# Substitutions in a minibinder against a bacterial DUF4160 domain-containing protein

Target sequence: MPTISMFYGIIIRMYCAPKEHAPSHFHAYYGDYKAVIDINNCELIEGELPKKQLRLVMAWAELHKEELAANWRLAMESELPFKIEPLK

Starting binder, 81 residues: GESRKAKLARVFLKVAKKFLSKKNFEKFMKKYSFEEVLEVFEEPKPELEEAILGDLVAGISPDRRKTFVSIFNKFKELAQQ

In silico complex, binder last:
Amino acid sequence: MPTISMFYGIIIRMYCAPKEHAPSHFHAYYGDYKAVIDINNCELIEGELPKKQLRLVMAWAELHKEELAANWRLAMESELPFKIEPLK
Amino acid sequence: GESRKAKLARVFLKVAKKFLSKKNFEKFMKKYSFEEVLEVFEEPKPELEEAILGDLVAGISPDRRKTFVSIFNKFKELAQQ
């Protein structure tokens, strides 16, 4: 699962070749926490992050929503997703 | 099968369709063939690239143009790998 961004101790990853009918999503990791985030709605689907890190991930996802959607389209075609600028 | 660069060009056009209105995307696809778009990813053709990117960007709202150009450049980088 390639890493597409990293900021404030948070690692963002996206699957290559996801299931065709799965909702578009990415994975966020912080220490031992793991979360799955919906791209279209910028909502937590599965897992958890501490409150502060979740807010940072949601802000980043909203800023880069179109890039995340483009990466998902690449991933559906079994291509490597591109890196996205970290949250600053 | 479809070459990797042809796949990238096709996916790029799906992305571009989300940035343009339906009218502007249809206008673009009438002006440029898929083969011309593919050439932008297969080999350096600065004049064709400038024309294609310029026409796409002109059809995109100004506040989304920087994001679109960034995505285009990422697809080109992927095509070179």

The site comprised an acidic helical stretch of the target, from E66 to E77, that also carried A70, R73 and L74, followed by a loop bearing E79, L80, F82 and K83. The binder faced it with helices 1 and 5. All structures and changes in binding were computed, not measured.

Each design was compared with its parent, the best design up to that point. Residues belong to the binder unless assigned to the target.

## V to T at position 11

In helix 1, V11 rested against target R73, L74 and E77. With threonine there, the binder was predicted to bind less tightly. T11 kept those neighbours, but K7 lost its hydrogen bond to the backbone of target E77. A hydroxyl probably suited this patch of hydrocarbon less well than a methyl. The starting binder remained the parent.

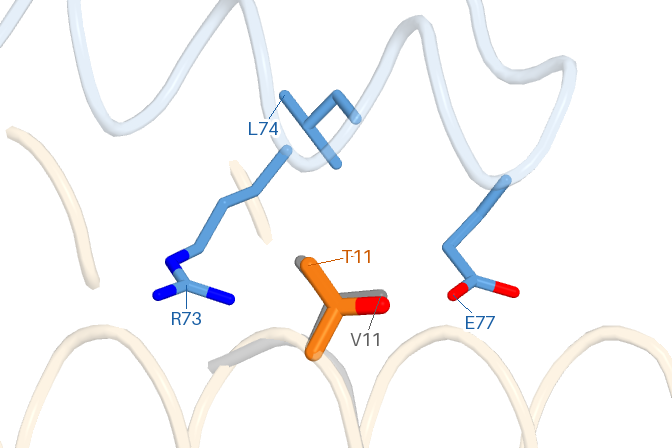
V to T at position 11, with the old side chain gray, the new one orange, and target R73, L74 and E77 blue. These views use one predicted model apiece and draw its polar contacts as dashes; the discussion ignores those that don't recur across predictions.

## K to E at position 18 and E to D at position 36

K18, in helix 1, lay near target R73, another positive charge, while E36 in helix 3 made no lasting contact. In the model, the pair appeared to leave the binder far better at binding. E18 formed a salt bridge with target R73, and D36 stayed out of the interface. Turning repulsion into attraction was the likely cause, although neither substitution was tried alone. Both were carried forward.

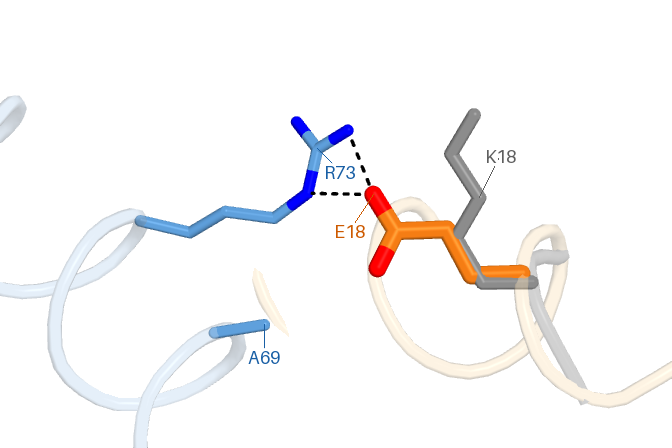
K to E at position 18, beside target A69 and R73.

## R to K at position 10

R10 in helix 1 formed a salt bridge with target E77. Following the substitution, the modelled complex showed impaired binding. K10 had no steady partner, and K14 paired with that glutamate instead. Lysine preserved the charge but perhaps lacked arginine's reach and broad hydrogen-bonding tip.

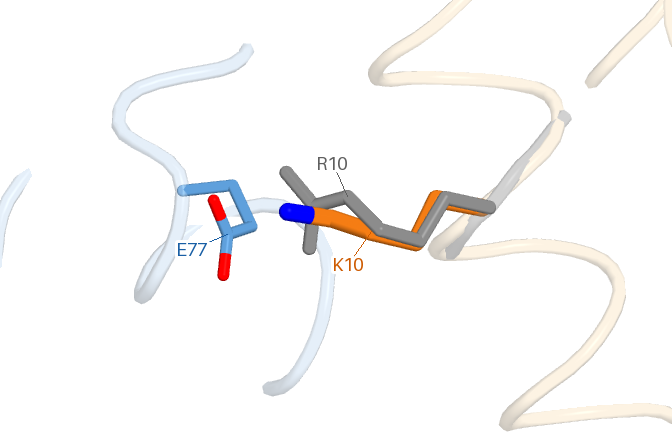
R to K at position 10, beside target E77.

## V to Y at position 11 and T to N at position 67

V11 touched target R73, L74 and E77, and T67 in helix 5 touched target E67. The predicted interface was much less stable after these substitutions. The binder could not be placed reliably, so no contacts were available to separate their effects.

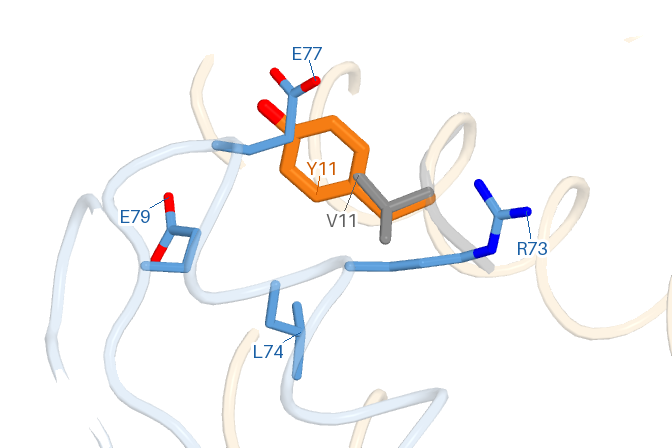
V to Y at position 11, laid onto the parent's pose, with target R73, L74, E77 and E79.

## V to Y at position 11

This design changed only the valine lying against target R73, L74 and E77. The model suggested that tyrosine greatly hindered recognition. Again no dependable pose emerged, so this substitution was sufficient without N67. Together with the threonine result, it implied a snug space suited to a small, nonpolar side chain.

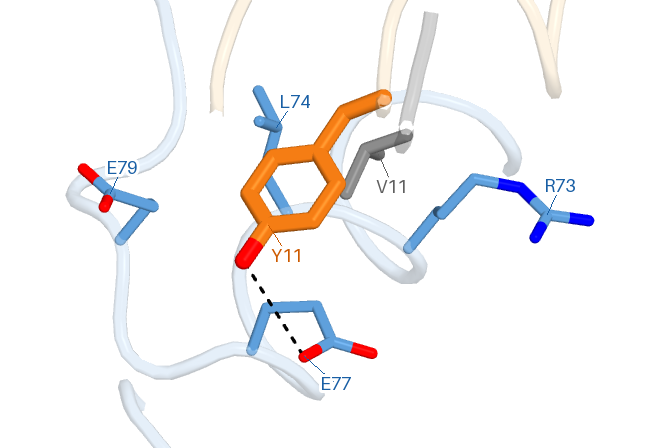
V to Y at position 11, with target R73, L74, E77 and E79.

## I to R at position 71 and K to R at position 74

In helix 5, I71 covered target E67 and A70, and K74 leaned on target F82. With both arginines, the binder was expected to bind far less tightly. Its placement was uncertain. A long, charged side chain may have fitted poorly over the small target A70, but R71 was never tried alone.

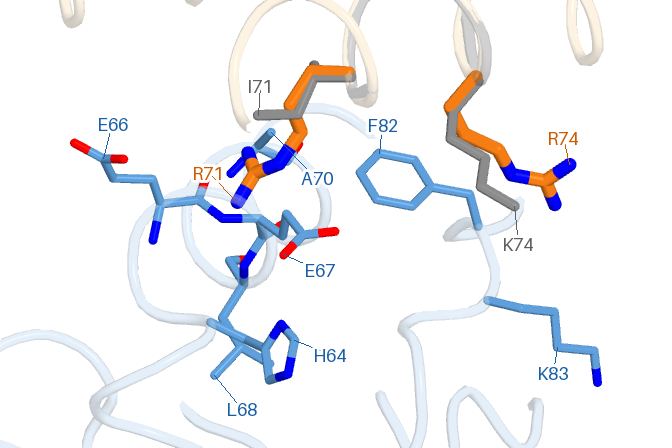
I to R at position 71 and K to R at position 74, laid onto the parent's pose near target E67, A70 and F82.

## L to K at position 78

L78 in helix 5 touched target L74. In the model, lysine appeared to make the binder better at binding. K78 kept that contact, added packing and a salt bridge with target E79, and hydrogen-bonded to the backbone of target L80. Its hydrocarbon stem probably stood in for leucine while its amino group reached the loop. This design became the parent.

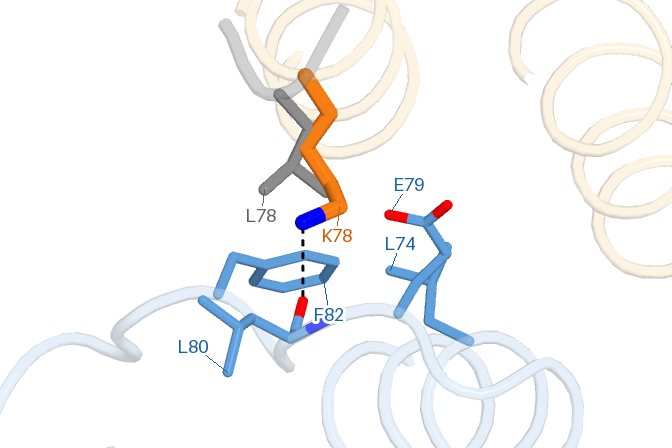
L to K at position 78, with target L74, E79, L80 and F82.

## F to Q at position 75 and K to I at position 78

F75 and K78, both in helix 5, met target L74, and K78 also held target E79 and L80. The computed complex showed greatly impaired binding. Q75 still touched target L74, whereas I78 shifted to target F82 and gave up the lysine's polar bonds. Losing those bonds and losing the aromatic ring could both have mattered.

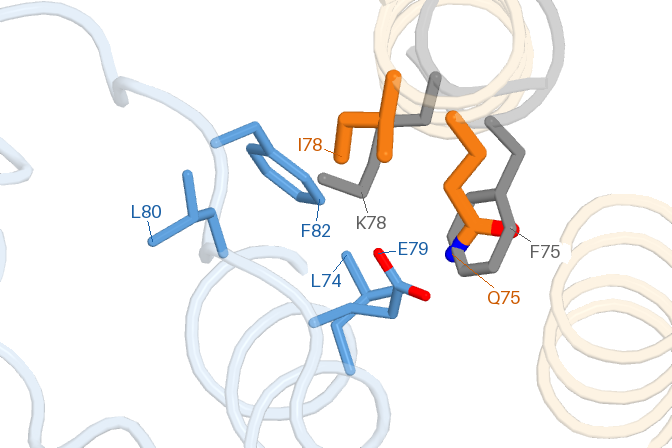
F to Q at position 75 and K to I at position 78, with target L74, E79, L80 and F82.

## L to R at position 8 and R to H at position 64

L8 in helix 1 lay against target E79, and R64 in helix 5 formed a salt bridge with target E66. After the substitutions, the interface was predicted to be far less stable. R8 gained a salt bridge with target E79, but H64 only grazed target E66, and K78 lost its packing against target L74 and E79. The new charge pair apparently could not repay those losses.

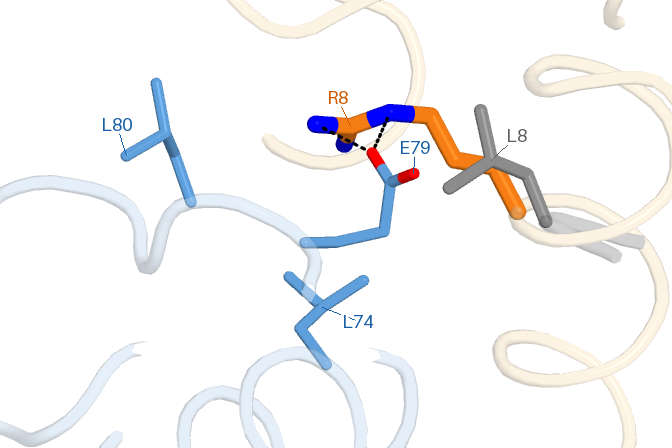
L to R at position 8, with target L74, E79 and L80.

## K to H at position 74 and K to L at position 78

K74 touched target F82, while K78 engaged target L74, E79 and L80. The model suggested that this pair hindered recognition. H74 stayed against target F82, but the restored leucine reached only target L74. Losing the loop contacts was a plausible explanation, though histidine may have contributed.

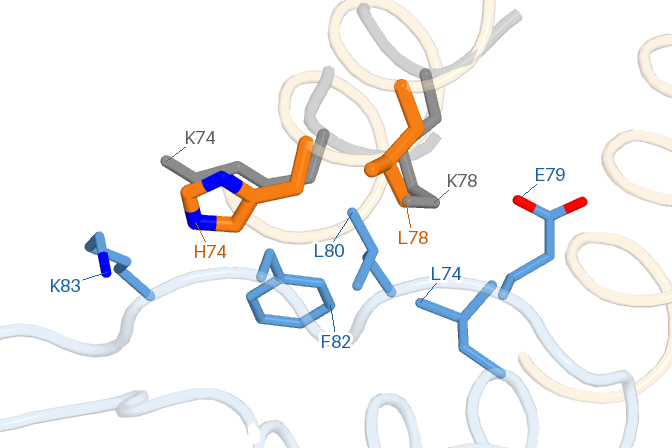
K to H at position 74 and K to L at position 78, with target L74, E79, L80 and F82.

## K to R at positions 7 and 74

K7 in helix 1 lay along target E77 and E79, hydrogen-bonding to the former's backbone and forming a salt bridge with the latter. K74 touched target F82. The arginines appeared to leave the modelled binder worse at binding. R7 kept the salt bridge but lost the hydrogen bond, and K78 let go of target E79, although R74 gained a bond to the backbone of target K83. Arginine's bulkier tip may have disturbed the arrangement around target E79.

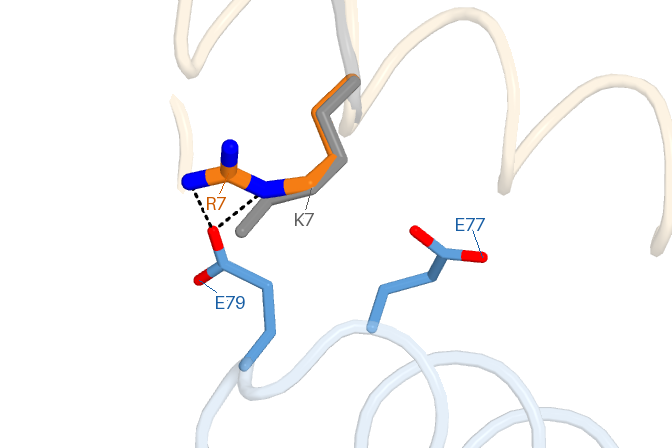
K to R at position 7, with target E77 and E79.

## T to D at position 67

In this parent, T67 only brushed target E66 and E67. With aspartate, the predicted complex showed impaired binding. D67 rested on target E66 and brought a negative charge near target E67. Repulsion probably outweighed the gains elsewhere, including a hydrogen bond from S70 to target E67.

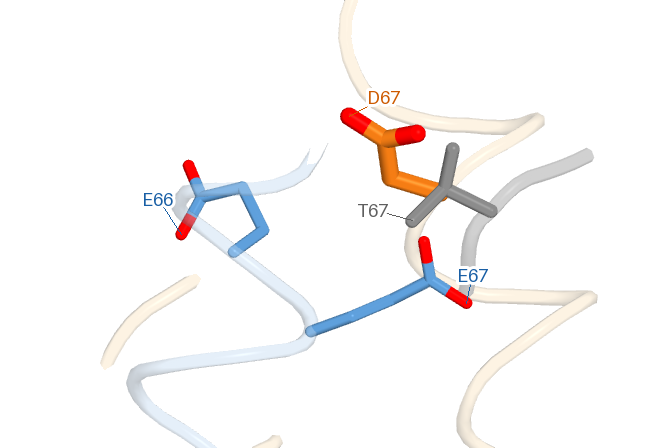
T to D at position 67, with target E66 and E67.

## R to V at position 64 and F to D at position 75

R64 paired with target E66, and F75 covered target L74. The computed interface was much less stable after these substitutions. No trustworthy pose emerged. Removing a salt bridge and putting a charge beside a leucine could each have been costly.

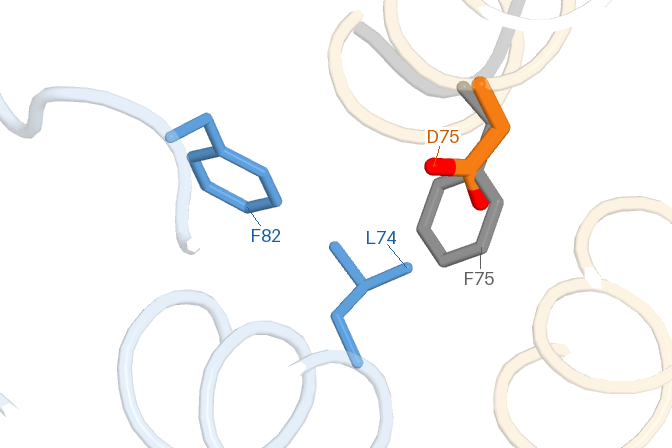
F to D at position 75, laid onto the parent's pose, with target L74 and F82.

## V to Y at position 11 and I to Y at position 71

V11 contacted target R73, L74 and E77, and I71 contacted target E67 and A70. The model suggested that the tyrosines severely hindered recognition, and it gave no reliable placement. Y11 alone had done likewise in an earlier parent, so this design revealed little about Y71.

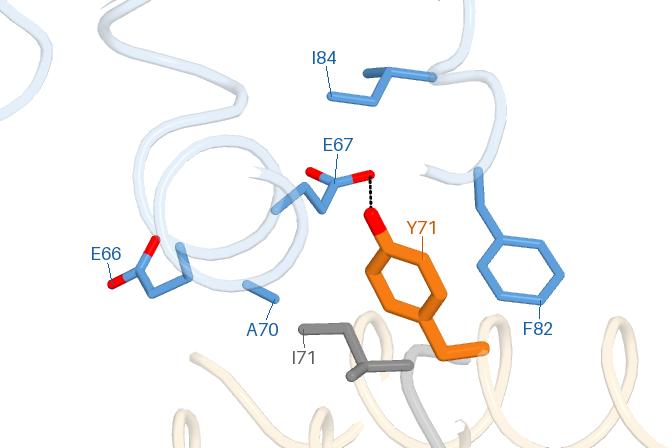
I to Y at position 71, with target E66, E67, A70 and F82.

## F to Q at position 75

Here only F75, which lay against target L74, was replaced. The binder was predicted to bind far less tightly. Its pose was too uncertain for contacts to be read, but the loss belonged to this substitution. Glutamine presumably could not replace the ring's broad nonpolar surface.

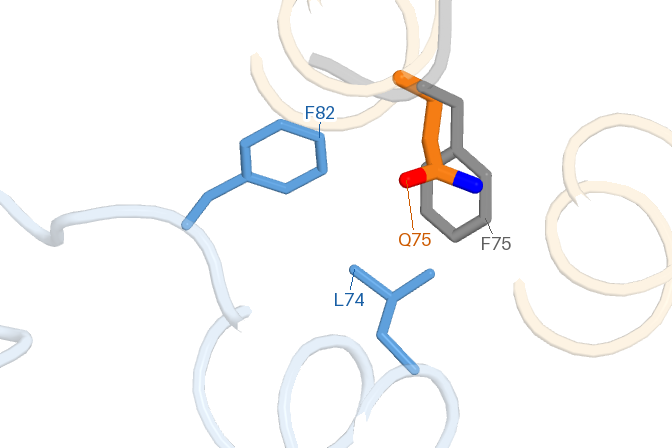
F to Q at position 75, with target L74 and F82.

## R to A at position 64 and K to T at position 74

R64 bridged to target E66, and K74 leaned on target F82. In the model, the shorter side chains appeared to leave the binder far worse at binding. T74 kept its neighbour, but A64 had no stable contact and K78 lost its hold on target E79. The missing salt bridges were a likely cause, though the substitutions were not separated.

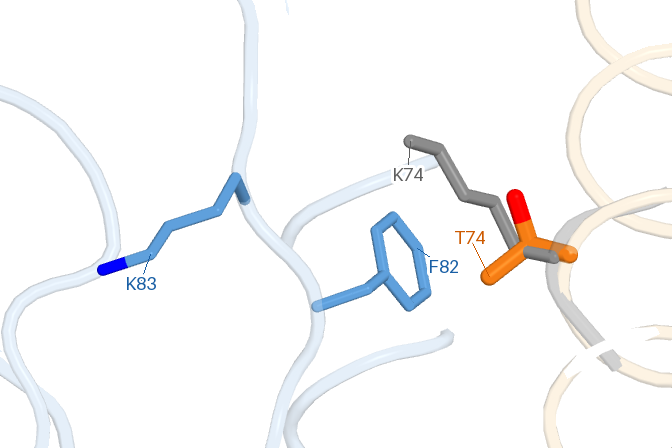
K to T at position 74, with target F82 and K83.

## The final design and what the target wants

The best design carried K to E at position 18, E to D at position 36 and L to K at position 78. It was predicted to bind far better than the start, with a confidently modelled interface.

Final sequence: GESRKAKLARVFLKVAKEFLSKKNFEKFMKKYSFEDVLEVFEEPKPELEEAILGDLVAGISPDRRKTFVSIFNKFKEKAQQ

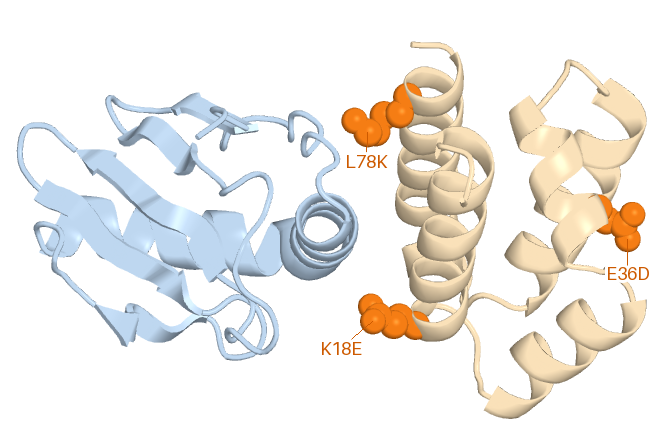
The final complex, with the target pale blue, the binder pale orange and the side chains that differ from the start as orange spheres.

The predictions favored a nonpolar centre, with small V11 and aromatic F75 against target L74, each supported by single substitutions. I71 over target A70 probably belonged to this centre too, although it was only changed in pairs.

Around that centre, they favored complementary charges: glutamate at position 18 for target R73, arginine at 10 for target E77, and lysine at 78 for target E79 and the neighbouring backbone. K7 near target E79 and R64 near target E66 also seemed worth keeping, though, as with E18, the evidence came from paired substitutions.

The predictions argued against polar or bulky residues at position 11, polar residues at 75, and a negative charge at 67. They also cautioned against treating lysine and arginine as interchangeable, since reach and shape appeared to matter along with charge.